# Nanobody substitutions against an Aeromonas DUF3630 family protein

Target, a DUF3630 family protein from Aeromonas: MDEASGTLLLAHHNLDWDNFPALAAGLLDEWELELLLQDSGADRHSWQLGFEGTRIWLHFEHYSGCWLSADDEEGRATLRWLSQRYKD

Starting nanobody, numbered sequentially rather than by an antibody scheme: EVQLVESGGGLVQPGGSLRLSCAASGVTSSDSIMGWFRQAPGKGREFVATHRSNIYYERTNYADSVKGRFTISRDNAGNSVYLQMNSLRAEDTAVYYCLFIYYLSPDSSRVKIYWGQGTQVTVSS

Predicted complex (target, then binder):
Amino acid sequence: MDEASGTLLLAHHNLDWDNFPALAAGLLDEWELELLLQDSGADRHSWQLGFEGTRIWLHFEHYSGCWLSADDEEGRATLRWLSQRYKD
Amino acid sequence: EVQLVESGGGLVQPGGSLRLSCAASGVTSSDSIMGWFRQAPGKGREFVATHRSNIYYERTNYADSVKGRFTISRDNAGNSVYLQMNSLRAEDTAVYYCLFIYYLSPDSSRVKIYWGQGTQVTVSS
Repeated sequence: MDEASGTLLLAHHNLDWDNFPALAAGLLDEWELELLLQDSGADRHSWQLGFEGTRIWLHFEHYSGCWLSADDEEGRATLRWLSQRYKD
Repeated sequence: EVQLVESGGGLVQPGGSLRLSCAASGVTSSDSIMGWFRQAPGKGREFVATHRSNIYYERTNYADSVKGRFTISRDNAGNSVYLQMNSLRAEDTAVYYCLFIYYLSPDSSRVKIYWGQGTQVTVSS
């Protein structure tokens, strides 16, 4: 996790617009996350995810790749915990 | 109600081949993703391959570890997906899970996600 920005980069796959939902589905299952809201554009996805009552965002953008982020400190603490538990 | 039925797993020697099948029922869609993930003992569920199909195009993606050995294909008549696994290795041993993603709207903004129950593939001499 990048502590300076509070984001968690996930760009280790051949990600594109078409395969993002499948790779996200794998993440949701492995990290036990709930899919709350989906907002997608021409070459971007923004999915709001839930973890034990907190909310985080999963983003995809063609040139930036895929990352998790949060709007507040509770969400950033959740991301930090998830990163330590699941990300190697 | 969407149901996924996986088949084709089993025991095979290193260098051997298996063909996995997954049939989706209870859904009619012109835009969907089908694919495979796998989970080895004590590990998380790992991406293997996907196939997206709609009326305009189709697209496949593979994990680097299986490129050149595994081939995903799809039967457009029955909403079935297949994984041909060649040159199998011990590290391919896992429970293989079928993934089905169904688009709820024409603008591709919302999806439903379904997983199969899994089929065991064991590569051992």

All structures and binding effects here are model predictions, and experiments might show otherwise.

## 1. Y103P

Binding was evaluated for Y103P, which was predicted to hurt it badly. In the starting baseline, CDR3 residue Y103 only grazed target D18 and P21, yet the candidate could not be placed reliably. Proline restricts the backbone and may have distorted the loop.

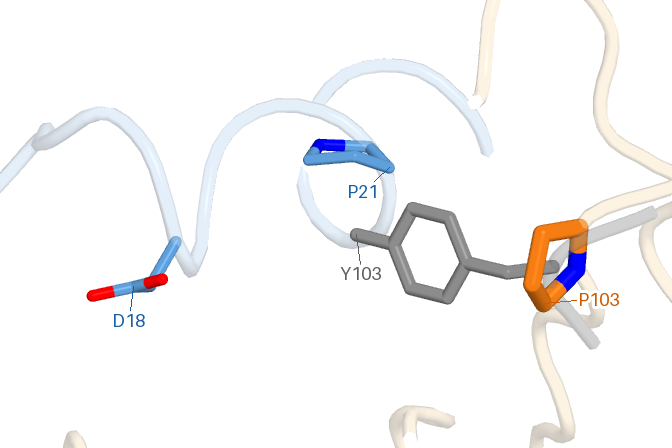
Y103P overlaid on the earlier pose, with the old side chain gray, the new one orange and target residues D18 and P21 blue. Each close-up shows one of several predicted models, with close polar atoms joined by dashes; the description keeps to bonds found in a majority of the models.

## 2. I33F

I33F seemed very damaging to predicted binding. In CDR1, I33 had rested against target P21, whereas the candidate had no dependable pose. An aromatic ring may have been too bulky for that space.

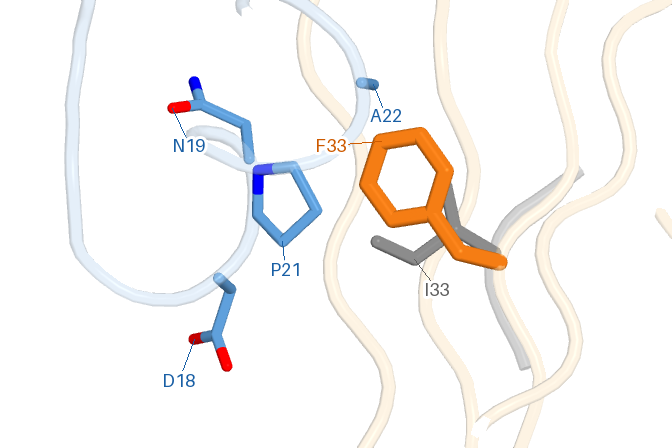
I33F overlaid on the earlier pose, with target D18, N19, P21 and A22.

## 3. R52S/S109L

Predicted binding strength for R52S/S109L was below the baseline's. CDR2 residue R52 had formed a salt bridge with target D18, while CDR3 residue S109 only brushed target Q38 and S40. Losing the charge pair was a plausible cause, but the pose was uncertain and neither substitution was isolated.

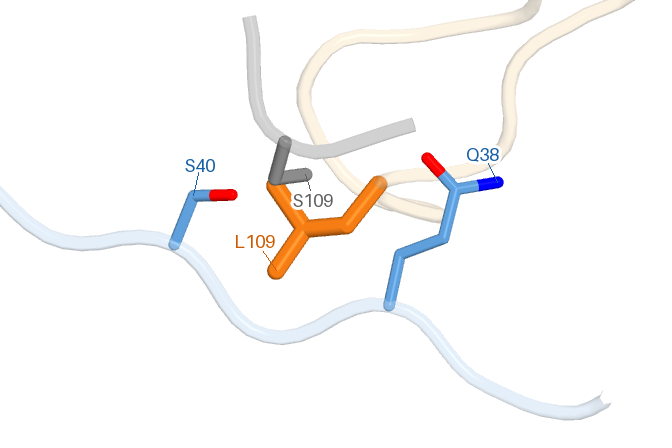
S109L overlaid on the earlier pose, with target Q38 and S40.

## 4. P106N

The P106N candidate was a better predicted binder and became the baseline. Neither residue at this CDR3 position touched the target consistently, but framework N61 and D64 gained hydrogen bonds to target D16 and N14, respectively. The benefit appeared indirect, perhaps arising from a freer loop that let the nanobody settle differently.

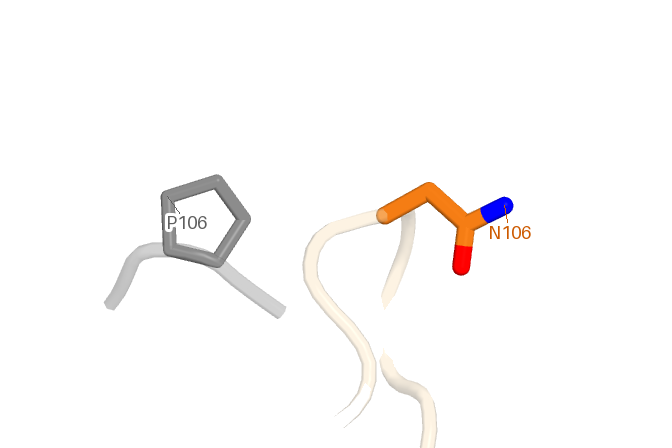
P106N, with the old binder overlaid on the new pose and no target residue close enough to draw.

## 5. R59H

Evaluation of R59H predicted improved binding, and it joined P106N in the baseline. In CDR2, arginine had been salt-bridged to target D18. Histidine kept the packing there, and also packed against and hydrogen-bonded to target D16. Framework N61 gained hydrogen bonds to target N19 and the N14 backbone. A compact polar ring apparently suited this patch better than a long cation.

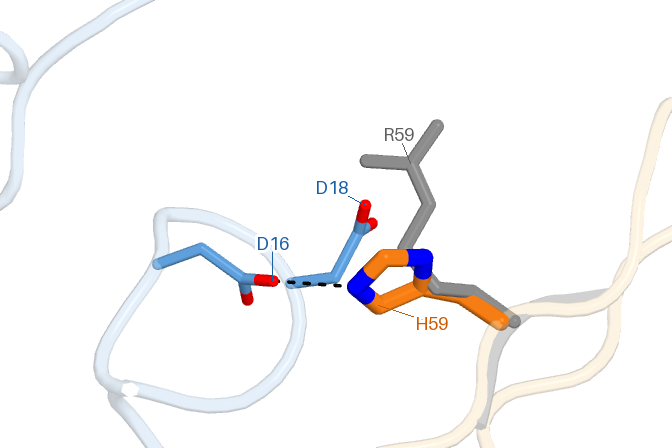
R59H with target D16 and D18.

## 6. S109E

S109E seemed not to matter for predicted binding and was set aside. Serine had skimmed target Q38, while glutamate sat near the similarly charged target D39. Binder V111 gained packing against Q38, which may have offset any repulsion.

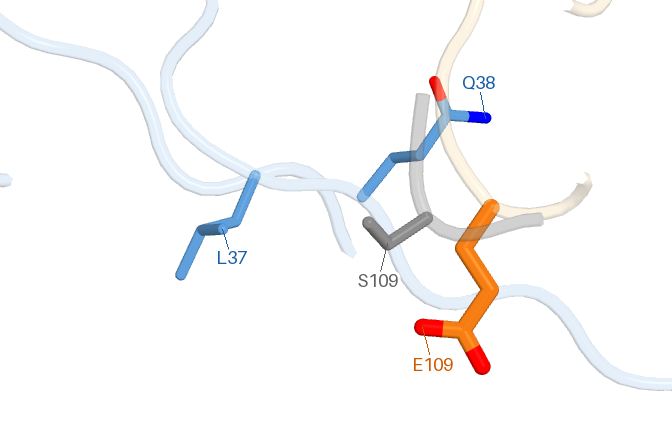
S109E with target L37 and Q38.

## 7. R52Y

Modelled binding strength for R52Y fell far below the baseline's. Arginine had lain against target W17 and D18 and paired with the D18 carboxylate; tyrosine kept only the D18 packing. Binder N61 also lost its hydrogen bonds to target D16 and N19. A new hydrogen bond from binder H59 to D18 was apparently no replacement for the charge pair.

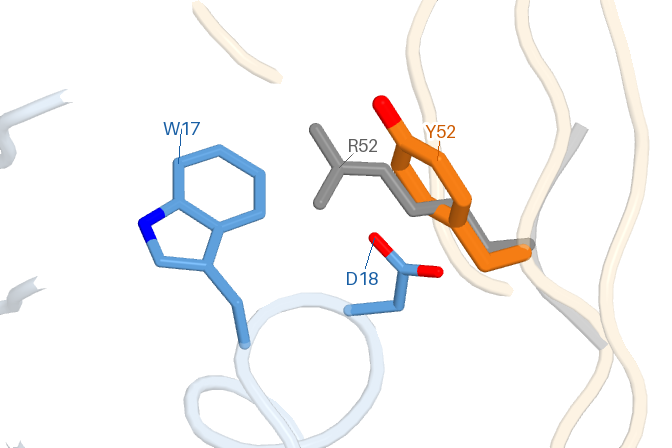
R52Y with target W17 and D18.

## 8. R52Y/V111L

The R52Y/V111L candidate was a worse predicted binder than the baseline. The salt bridge to target D18 was again missing. In CDR3, V111 had contacted target W47, while leucine reached both W47 and Q38, and binder S108 gained hydrogen bonds to target Q38 and S40. The drop was smaller than with R52Y alone, suggesting that V111L partly compensated. Neither was kept.

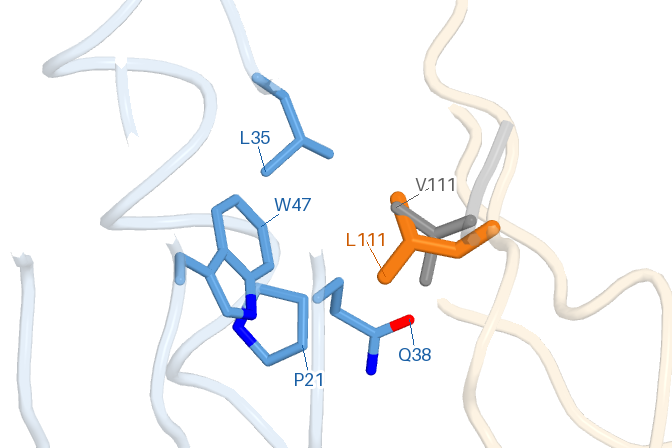
V111L with target P21, L35, Q38 and W47.

## 9. R110Y

Binding was assessed for R110Y, which was predicted neither to help nor to hurt. Arginine and tyrosine alike made only glancing contact with target Q38, so this CDR3 side chain probably contributed little in that pose. R110 stayed.

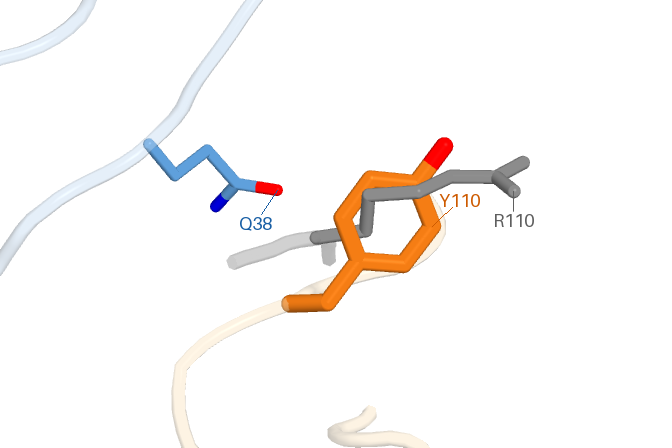
R110Y with target Q38.

## 10. I33R/S109L

I33R/S109L appeared to harm predicted binding severely. I33 had packed against target P21 and S109 had grazed target Q38, but no reliable pose emerged for the candidate. A long, charged arginine would seem a poor partner for the nonpolar P21 ring, although S109L could have shared the blame.

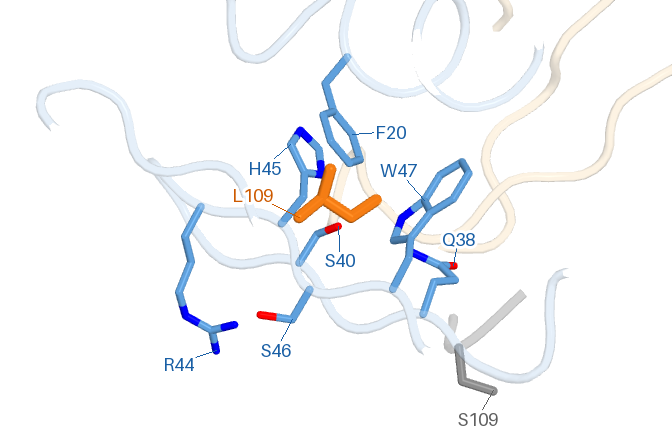
S109L overlaid on the earlier pose, with target F20, Q38, S40, R44, H45, S46 and W47.

## 11. R52M

Computed binding strength for R52M was much lower than the baseline's, and the pose became uncertain. Methionine is long and flexible like arginine but cannot form a salt bridge with target D18. This suggested that nonpolar packing beside target W17 was not enough.

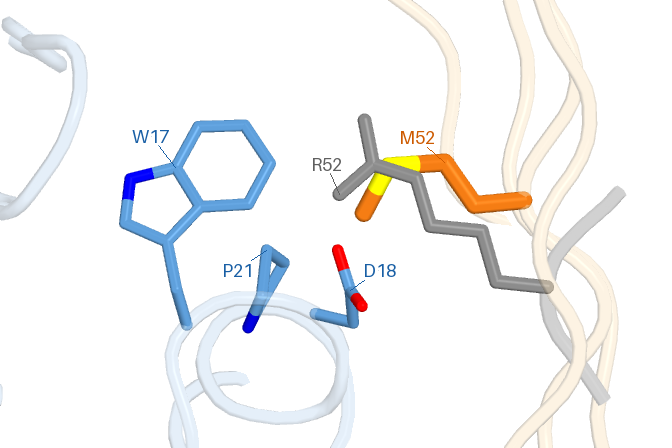
R52M with target W17, D18 and P21.

## 12. Y103N/S109E

The Y103N/S109E candidate was predicted to bind the target better, and both substitutions entered the baseline. N103 gave up tyrosine's faint contact with target P21, while E109 hydrogen-bonded to target Q38 through its own backbone. Elsewhere in CDR3, L104 gained packing against target P21, V111 reached target L35, and R110 hydrogen-bonded to the target L36 backbone.

Since S109E alone had made no predicted difference, Y103N probably enabled this rearrangement, alone or together with E109. The result also suggested that the trouble with Y103P lay in the proline rather than the missing tyrosine.

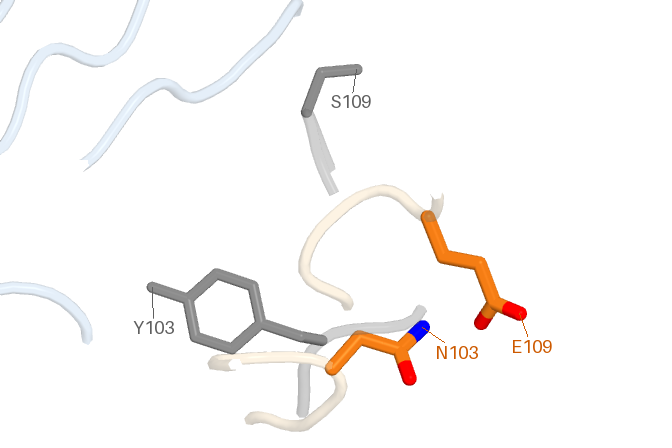
Y103N/S109E, with the old binder overlaid on the new pose and no target residue close enough to draw.

## 13. R52P/R110K

Evaluation of R52P/R110K predicted a large loss of binding. P52 lost steady contact with target W17 and D18, and binder Y57 lost its hydrogen bond to D18. K110 still packed against target L36 and added L35, with its hydrogen bond shifting from the L36 backbone to that of L35. Earlier results made R52P the likelier cause, though it was not tested alone.

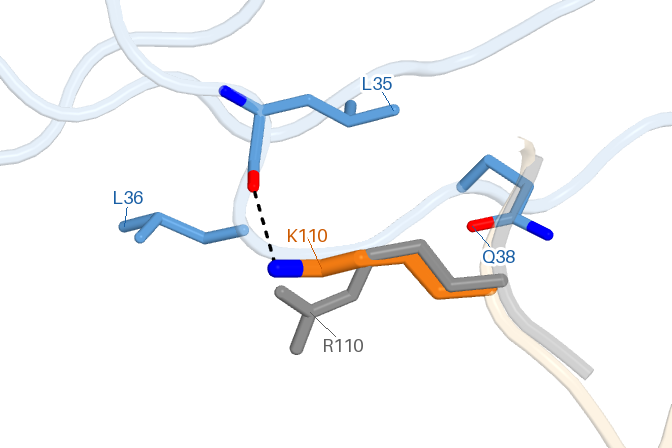
R110K with target L35, L36 and Q38.

## 14. I33V

I33V seemed to weaken predicted binding sharply. One methylene smaller, valine lost the packing against target P21 and only brushed target D18 and A22. Binder T50 gained contact with A22, but binder F37, H59 and N61 lost contacts with target L23, D16 and N14, respectively. With phenylalanine also disfavored, the site appeared to need a close match in size and shape.

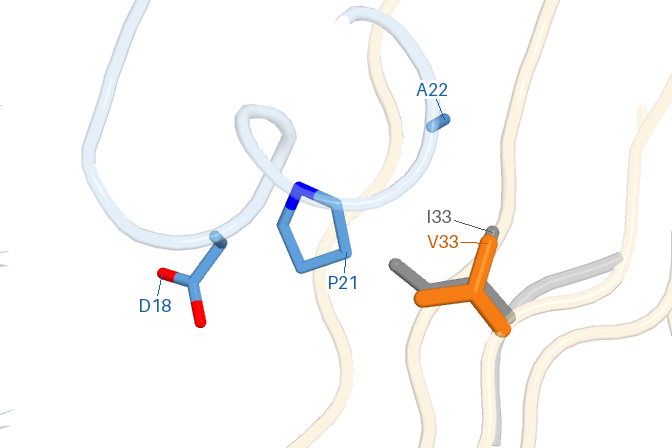
I33V with target D18, P21 and A22.

## 15. T50Q

Predicted binding strength for T50Q was lower than the baseline's. In CDR2, threonine had lightly touched target N19 and A22. Glutamine packed against N19 and hydrogen-bonded to the target D18 backbone, and binder D64 gained a hydrogen bond to target H13. However, the F37, H59 and N61 contacts lost with I33V disappeared here too, so the longer side chain may have displaced its neighbors.

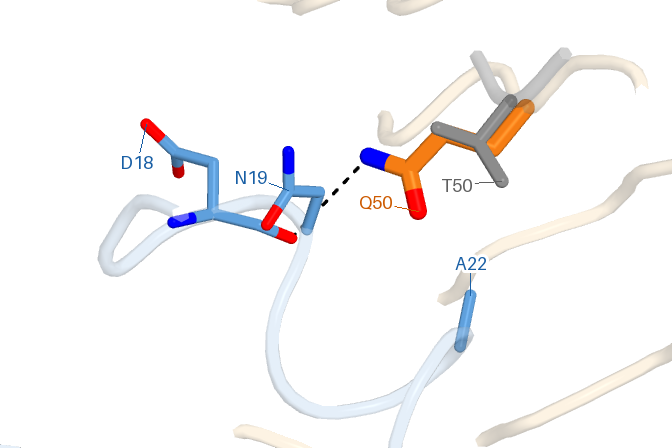
T50Q with target D18, N19 and A22.

## 16. L99V

The L99V candidate was a far worse predicted binder than the baseline. In CDR3, leucine had covered target A22 and A25, whereas valine made no lasting contact, and framework F37 lost target L23. Valine was probably too short to reach these small helix residues.

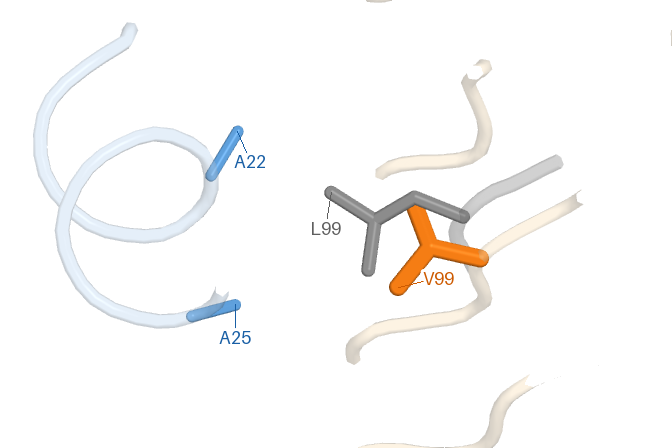
L99V with target A22 and A25.

## The final design and what the predictions favored

The best design came from candidate 12 and carried R59H/Y103N/P106N/S109E. It was predicted to bind far better than the starting nanobody, with a confidently modelled interface.

Final nanobody: EVQLVESGGGLVQPGGSLRLSCAASGVTSSDSIMGWFRQAPGKGREFVATHRSNIYYEHTNYADSVKGRFTISRDNAGNSVYLQMNSLRAEDTAVYYCLFIYNLSNDSERVKIYWGQGTQVTVSS

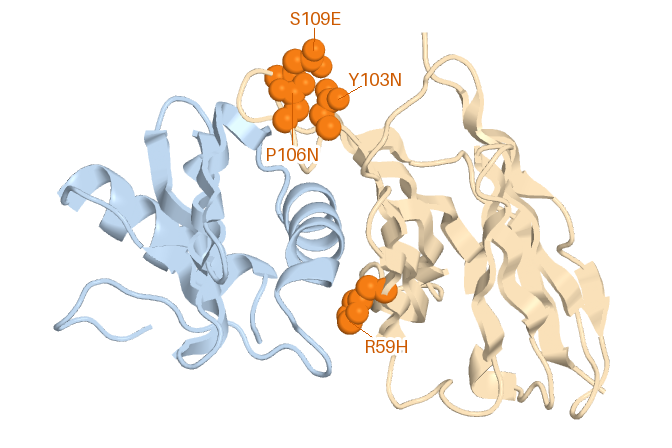
The final complex, with the target pale blue, the binder pale orange and side chains that differ from the start as orange spheres.

The predictions favored closely fitted hydrophobic side chains over the target's helical surface. Binder I33, I101 and L104 covered target P21, while binder F37, F47, L99, I113 and W115 spanned target A22, L23, A25 and G26. Isoleucine at 33 and leucine at 99 were preferred to every replacement tried.

The target's acidic residues called for charged or polar partners. Binder R52 paired with target D18, supported by a hydrogen bond from Y57, and every candidate that replaced R52 had weaker predicted binding. Framework R45 paired with target D29, though it was never varied. Beside target D16, histidine was preferred to arginine at binder position 59, with N61, Y62 and D64 extending the hydrogen bonding to target N14.

Along the target's strands, the models favored an aliphatic residue at binder position 111, against L35, Q38 and W47, with backbone-mediated hydrogen bonds involving binder E109 and R110. Asparagines at 103 and 106, the former tested only with E109, seemed to help indirectly through loop shape.

The predictions argued against removing the positive charge at binder position 52, resizing 33, shortening 99, lengthening 50 to glutamine or placing proline at 103.